A nanobody against a bacterial flavin reductase like domain-containing protein

The target is a bacterial flavin reductase like domain-containing protein: MKSFLPSMFYYGFPVVLLTTTDKDGNADVTPISCTFTLGTNAVIALVKLNKAYHNVMEVPEVVFNLPSAEMWEKVEAIAPYTAQNPVPPQKQGKYTYTDDKFAIAGFTKLPSDKVRAPRIAECPIQAEAKVKQVNDRDNFALIELEFVQVHAQDHLVIEENKINPLEWHPLIYNFKHYYSLGEHKGLNFTIK

The starting nanobody, numbered sequentially rather than by an antibody scheme: QVQLQESGGGLVQPGGSLRLSCIASGRTSDIYSMGWFRQVPGKERTFVSGIMWGSGSTYYVNSVKGRFTISRDRAKNTVYLQMNSLKPEDTAVYYCAAGLDMQSLLYWGQGTQVTVSS

Predicted structure:
Amino acid sequence: MKSFLPSMFYYGFPVVLLTTTDKDGNADVTPISCTFTLGTNAVIALVKLNKAYHNVMEVPEVVFNLPSAEMWEKVEAIAPYTAQNPVPPQKQGKYTYTDDKFAIAGFTKLPSDKVRAPRIAECPIQAEAKVKQVNDRDNFALIELEFVQVHAQDHLVIEENKINPLEWHPLIYNFKHYYSLGEHKGLNFTIK
Amino acid sequence: QVQLQESGGGLVQPGGSLRLSCIASGRTSDIYSMGWFRQVPGKERTFVSGIMWGSGSTYYVNSVKGRFTISRDRAKNTVYLQMNSLKPEDTAVYYCAAGLDMQSLLYWGQGTQVTVSS
Repeated sequence: MKSFLPSMFYYGFPVVLLTTTDKDGNADVTPISCTFTLGTNAVIALVKLNKAYHNVMEVPEVVFNLPSAEMWEKVEAIAPYTAQNPVPPQKQGKYTYTDDKFAIAGFTKLPSDKVRAPRIAECPIQAEAKVKQVNDRDNFALIELEFVQVHAQDHLVIEENKINPLEWHPLIYNFKHYYSLGEHKGLNFTIK
Repeated sequence: QVQLQESGGGLVQPGGSLRLSCIASGRTSDIYSMGWFRQVPGKERTFVSGIMWGSGSTYYVNSVKGRFTISRDRAKNTVYLQMNSLKPEDTAVYYCAAGLDMQSLLYWGQGTQVTVSS
């Protein structure tokens, strides 16, 4: 056993594609894993150089778009703000570099029911949330939220209001590695 | 790993101008944003201005809008802050910051003192 303090401690967190919008309706998508929930409450952290932080300060509403494990390449394509790939050769001369992260990843924006930020159609689960409180720190903010509407693909929903855990395959961020869930191990004592 | 080196601070009279520069070195290919924060003694560091590295979109705290202009030179991995119409309340240590991973904390420079006084 070794003792240390790591510079990064993402020990297996779900990826959230956080969508936000500015007051003019210009949307952003930002992959984060610095989240947790309790009931319909959530907390996220946003560093103050992110576009998402500045959007939330103008329009205090977000969507948690939950990508499936197979979507990891689309998530990684937008993880660095500037894509690593140069302008494709077939578009030389007339090509304009685009920073539209929705287009880069091939994401389809859908209007939300309760908030101004868009949903991502390709994400099997989409949760609309409103900001309850912003707790500033020096280079990031902790943002408390309440979910106001959840959307899920039909095959994921059981009993009208529950997500089927055997069918939901989240993308996991584990020390900068992308994983799916491993094998099913058992049930919580409250099941049944 | 990125290192940030600020320059351009100093003493200036109210109404004067200064231009801050910050050069990034090391793993600079992953920078998604750079910006400036400032700290007054006894207070926390606060956001001043930021620029998205790809799009060039800029952000400012309300107290500096119209007076400060952030810009970037991607080829030189450098961010600039042009500070015009300086006021005594702009006196602070100015820190350059860089974001390389949206899920990580910012990287910081050593800071440069800006003093605005008669």

All structures and outcomes here are computed, not measured.

Predicted binding after S55E+M102F+Q103R improves on the starting design. In CDR2, Glu55 forms a salt bridge with target Lys51 that serine lacked. In CDR3, Phe102 keeps methionine's contact with target Thr30 and adds Pro31 and Pro80, good partners for an aromatic ring. Binder Arg103 trades glutamine's hydrogen bond to the target's Ser33 backbone for one to Tyr178. The edits share the credit, and this variant becomes the parent sequence, on which further edits are made.

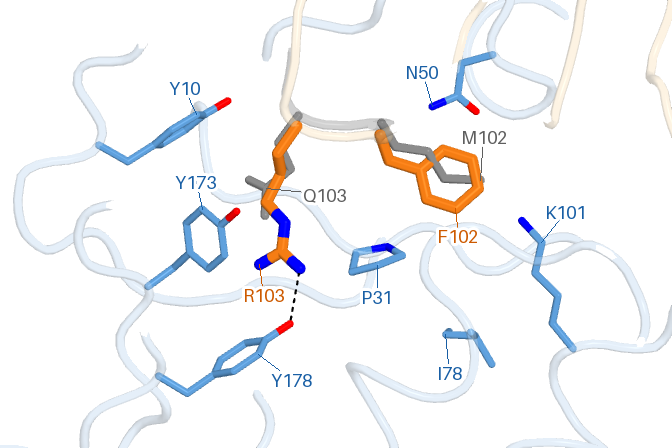
Q103R+M102F, with old side chains gray, new ones orange and target residues, including Tyr10, Pro31 and Tyr178, blue. The close-ups each come from a single predicted structure, whose polar contacts are dashed; the text counts only contacts that most of the models share.

The binder is altered by Y59A+L100I+D101L, and its modelled grip loosens. Binder Ala59 still meets target His54, Ile100 has no lasting contact, and Leu101 gains target Pro31 and Ala79. However, the pose shifts, breaking Glu55's salt bridge and binder Ser33's hydrogen bond to the target's Leu49 backbone. New hydrogen bonds to target Asn50 and Lys101 apparently do not compensate.

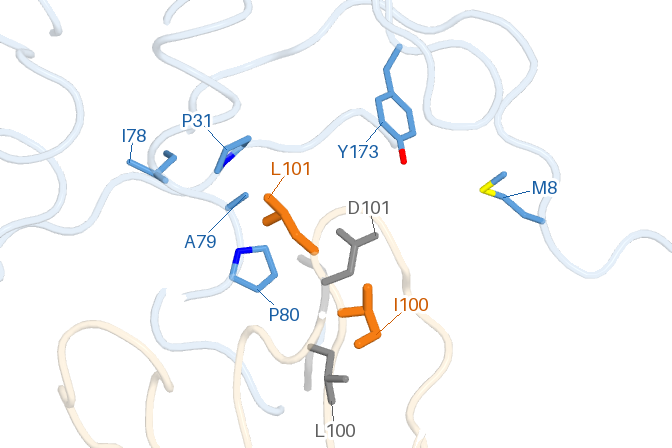
D101L+L100I near target Pro31, Ala79 and Pro80.

Where Y32H+A98I+F102L is made, predicted affinity falls sharply. Binder residue 32 moves from target Pro80 to Asn50 and Tyr81, and Ile98 finds no stable partner. Leu102 keeps target Pro31 but exchanges Thr30 and Pro80 for Ala79. Losing the ring at 102 may matter, though the contacts do not explain so large a drop.

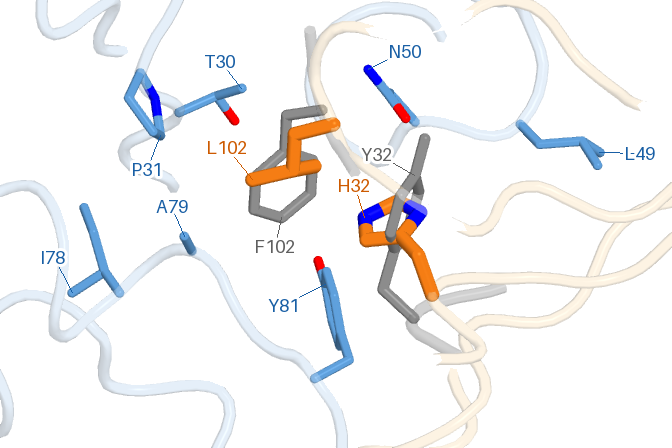
F102L+Y32H near target Pro31, Asn50, Ala79 and Tyr81.

The L100I+F102W+R103F variant is set against the parent sequence, and its computed binding is superior. Binder Phe103 gives up arginine's hydrogen bond to target Tyr178, retains Tyr10, Ile32 and Tyr173, and adds Pro31 and Ser33. This largely aromatic and nonpolar site plausibly suits a ring better than a charge. Binder Trp102 lies against target Pro31 and Val75, while Ile100 makes no persistent contact. All three edits carry forward.

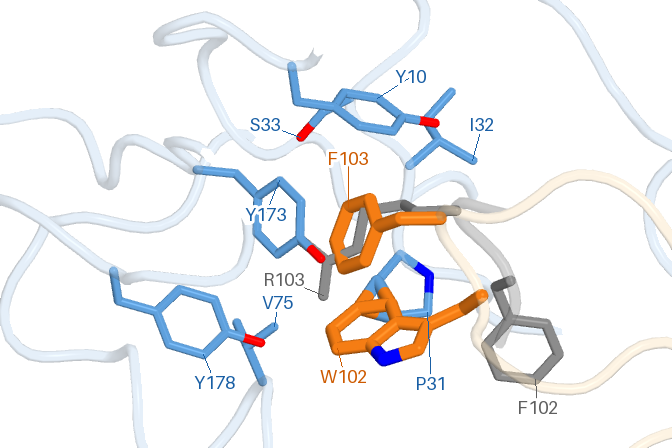
R103F+F102W among target Tyr10, Pro31, Val75 and Tyr173.

Predicted binding after S29N+G54F+Y59A deteriorates greatly, and no reliable pose emerges. In the parent sequence, Ser29 only grazes the target, the Gly54 backbone hydrogen bonds to target Tyr97, and Tyr59 rests on target His54. Crowding at 54 or lost packing at 59 could be responsible.

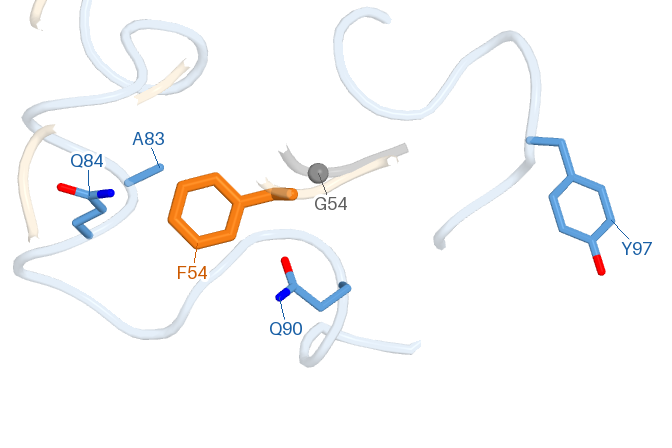
G54F near target Ala83, Gln84 and Tyr97.

With S33T+G35A+L106G, the modelled grip is much looser, and the binder cannot be placed with confidence. All three original residues lie by target Leu49: binder Ser33 bonds to its backbone, Gly35 brushes it, and Leu106 covers it along with target Val47. Removing the leucine side chain while enlarging the other two probably spoils this hydrophobic fit.

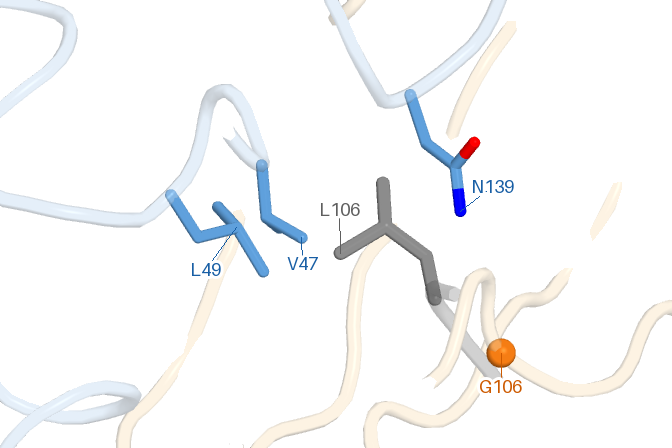
L106G beside target Val47, Leu49 and Asn139.

Where G54N+W102F+F103Y is made, expected affinity is roughly preserved. Binder Asn54 loses the backbone bond to target Tyr97. Phe102 exchanges target Val75 for Thr30, Ala79 and Pro80, and Tyr103 keeps phenylalanine's contacts while hydrogen bonding to target Tyr178. Gains and losses may cancel, and either ring seems acceptable at each CDR3 position. The parent sequence stays.

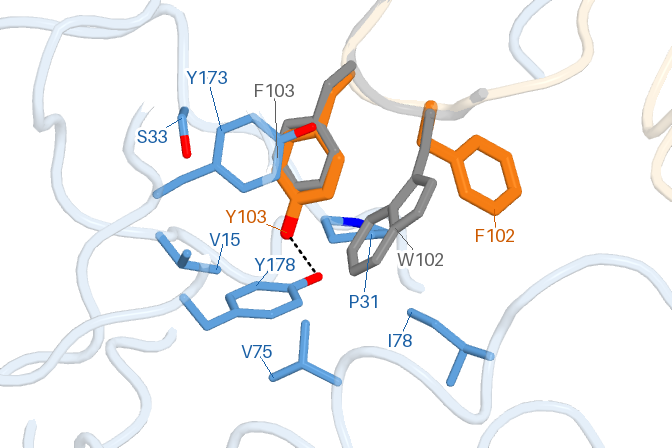
F103Y+W102F among target Pro31, Val75, Tyr173 and Tyr178.

Set against the parent sequence, the G35E+G50K+S57T variant is far inferior in predicted binding and has no dependable pose. Both binder glycines sat at the edge of target Leu49, and Ser57 near target Lys51. Long charged side chains probably fit poorly beside that leucine and may also disturb the nanobody's fold.

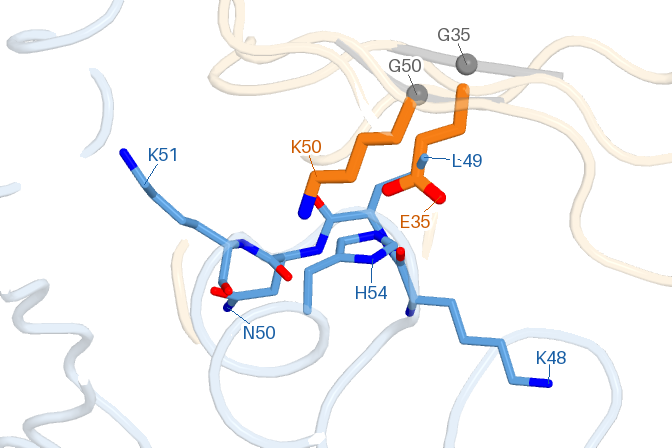
G50K+G35E, laid onto the parent's pose, near target Lys48, Leu49 and Lys51.

Computed binding after M52V+L105F+L106F deteriorates markedly. The shorter binder Val52 largely withdraws from target Lys51. Phe105 still meets target Phe140, and Phe106 keeps target Val47 and Leu49 while adding Asn139. Elsewhere, binder Phe37 leaves target Lys48. Lost reach at 52 or strain from the larger rings may contribute, but the contacts leave the cause unclear.

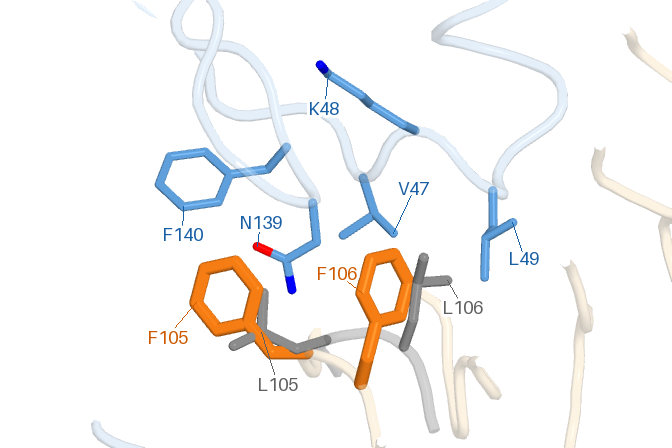
L106F+L105F beside target Val47, Leu49, Asn139 and Phe140.

The binder is altered by G35P+W53F+G54N, and its predicted grip loosens severely, leaving no trustworthy pose. Binder Trp53 had only slight contact with target Ala83, and G54N has already appeared in a variant that held level. Suspicion therefore falls on proline distorting the strand at 35, or on a structural role for Trp53.

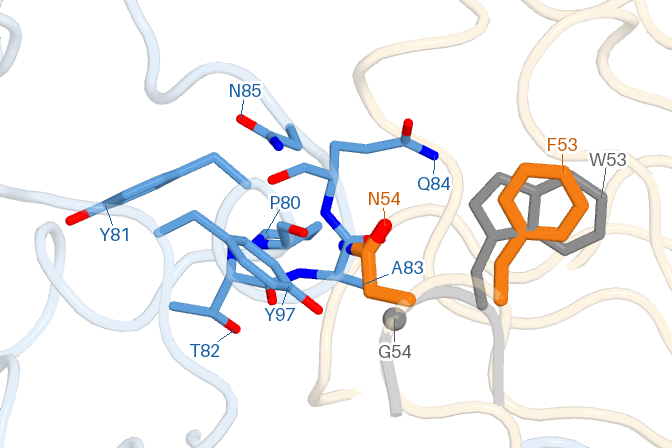
G54N+W53F, laid onto the parent's pose, near target Tyr81, Ala83 and Tyr97.

Where G35V+S57E+F103V is made, modelled affinity drops steeply and the binder's placement becomes uncertain. Valine is probably too short to span target Tyr10, Pro31 and Tyr173 as binder Phe103 does. Added bulk at 35, by target Leu49, is also suspect, and any attraction between binder Glu57 and target Lys51 cannot be judged.

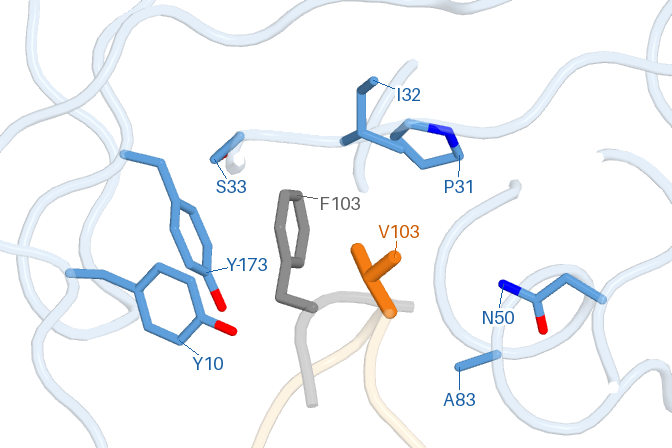
F103V among target Tyr10, Pro31, Ile32 and Tyr173.

The W102K+F103G+S104G variant is compared with the parent sequence, and its computed binding is far inferior. Binder Lys102 holds only target Pro31, while Gly103 loses the ring's packing and the backbone hydrogen bond to target Tyr10. Residue 104 remains peripheral. Stripping out both rings is the likely cause, perhaps compounded by a floppier loop.

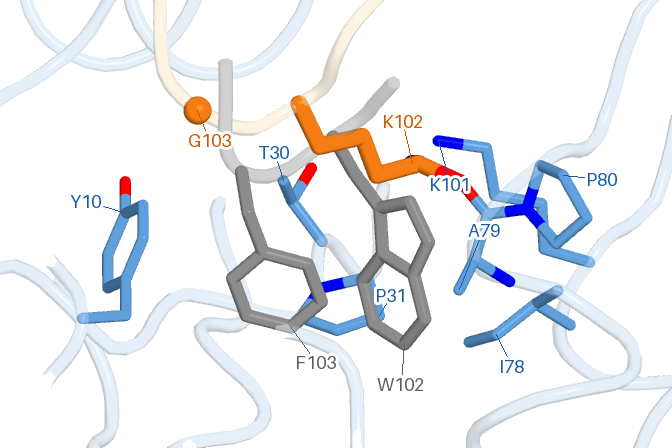
W102K+F103G near target Tyr10, Thr30 and Pro31.

Predicted binding after W102M+F103G+S104P also deteriorates greatly. Binder Met102 reaches target Pro31 and Tyr173, Pro104 engages target Asn139 and Phe140, and binder Asp101 gains a salt bridge to target Lys176. Gly103 again makes only glancing contact, which suggests that these scattered gains cannot replace the aromatic packing.

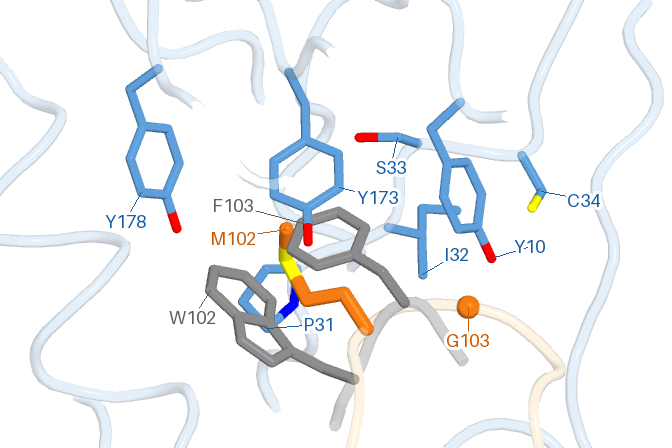
W102M+F103G near target Tyr10, Pro31 and Tyr173.

The binder is altered by Y32L+G99W+W102F, and its modelled grip tightens. Binder Trp99 lies across target Val47, Leu49 and Asn50, where glycine offered almost nothing. Binder residue 32 leaves Asn50 for target Ala79, Thr82 and Ala83, and Phe102 nestles among target Thr30, Pro31, Ile78, Ala79 and Thr82. The binder's Gly54 backbone switches its hydrogen bond from target Tyr97 to the Thr82 backbone. Fuller nonpolar packing on both patches plausibly explains the gain, and this variant becomes the parent sequence.

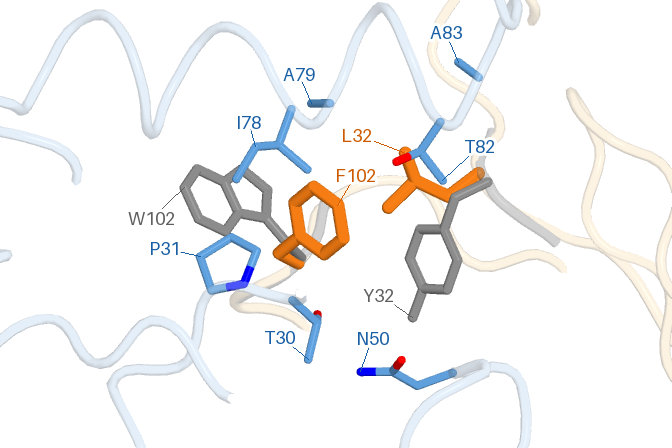
W102F+Y32L among target Pro31, Ile78, Ala79, Thr82 and Ala83.

Where I31F+D101Y+F103R is made, expected affinity plunges and no convincing pose is found. Binder Ile31 and Asp101 only skimmed target Ala83 and Tyr173, respectively, but may lack room for rings. Arginine was accommodated at 103 earlier, so giving up the phenylalanine may be only part of the explanation.

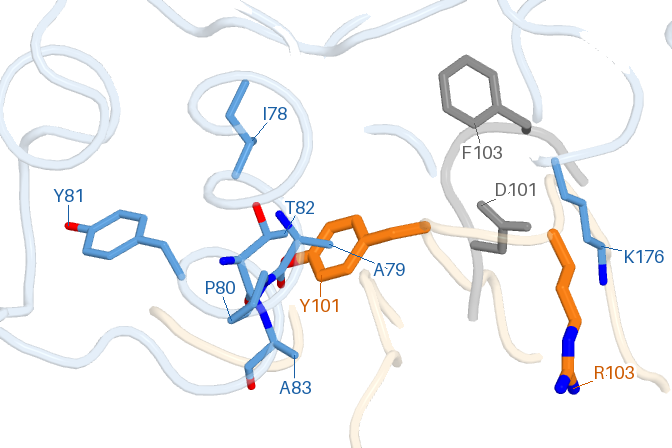
F103R+D101Y, laid onto the parent's pose, near target Ala79, Pro80 and Lys176.

Set against the parent sequence, the G54P+E55I+L106Q variant is far inferior in predicted binding. Binder Pro54 loses the backbone bond to target Thr82, and Ile55 cannot form the salt bridge with target Lys51. Binder Leu32 also lifts off target Ala79, Thr82 and Ala83. These losses appear to outweigh Gln106's new hydrogen bonds to the target backbone at Leu49 and Asn139, and a salt bridge from binder Arg45 to target Asp138.

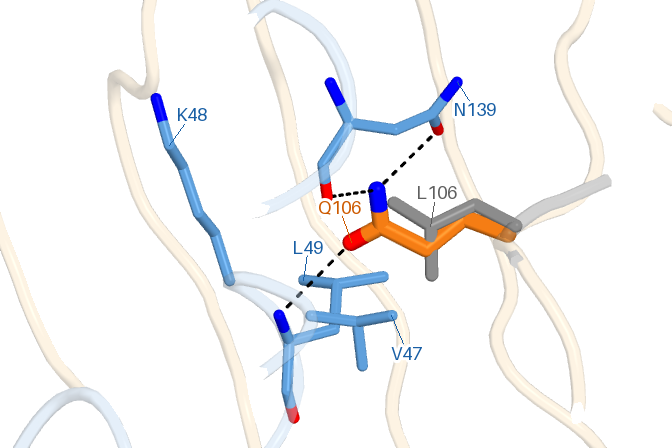
L106Q beside target Val47, Leu49 and Asn139.

Computed binding after I31V+G50W+L106Y deteriorates severely, with no reliable pose to inspect. The edit at 31 is conservative and peripheral. Binder Gly50 and Leu106 both bordered target Leu49, so two large rings there may overfill the space around it.

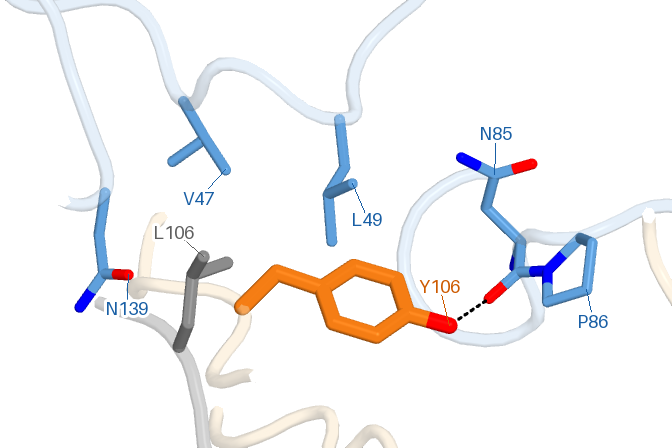
L106Y near target Val47, Leu49 and Asn139.

The best design carries Y32L+S55E+G99W+L100I+M102F+Q103F. Its modelled interface is confident, and it is predicted to bind far better than the starting nanobody.

Its sequence: QVQLQESGGGLVQPGGSLRLSCIASGRTSDILSMGWFRQVPGKERTFVSGIMWGEGSTYYVNSVKGRFTISRDRAKNTVYLQMNSLKPEDTAVYYCAAWIDFFSLLYWGQGTQVTVSS

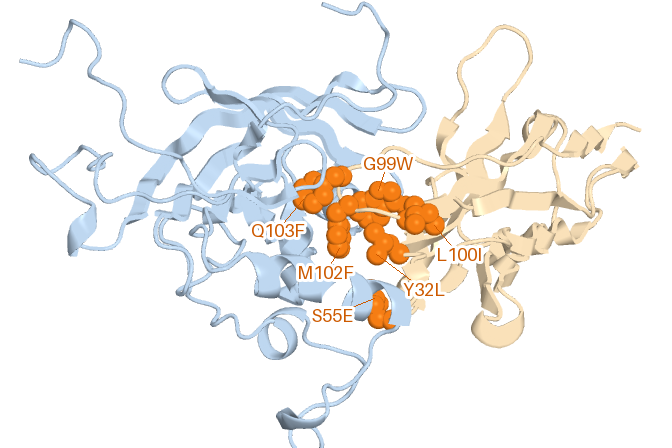
The whole final complex, with the target pale blue, the binder pale orange and side chains that differ from the start as orange spheres.

The predictions favor an aromatic CDR3, although every variant combines edits, so each position's preference is an inference. Binder position 103 suits phenylalanine or tyrosine, packed among target Tyr10, Pro31, Ile32 and Tyr173 with its backbone bonded to Tyr10. Position 102 suits phenylalanine or tryptophan against target Pro31. Target Leu49 is best surrounded by binder Trp99, Leu106 and framework Phe37, with binder Ser33 bonding to its backbone.

Around this core, the models favor binder Leu32 on target Ala79, Thr82 and Ala83, and Gly54 backbone to backbone with Thr82. Target Lys51 takes a negative charge from binder Glu55 and packing from Met52, while target His54 takes the rings of binder Phe47 and Tyr59.

The predictions argue against enlarging binder Gly35 or Gly50, placing a small residue at 103, putting proline or phenylalanine at 54, trimming Tyr59 or replacing Leu106. Extra hydrogen bonds and salt bridges elsewhere do not appear to repay the loss of these central contacts.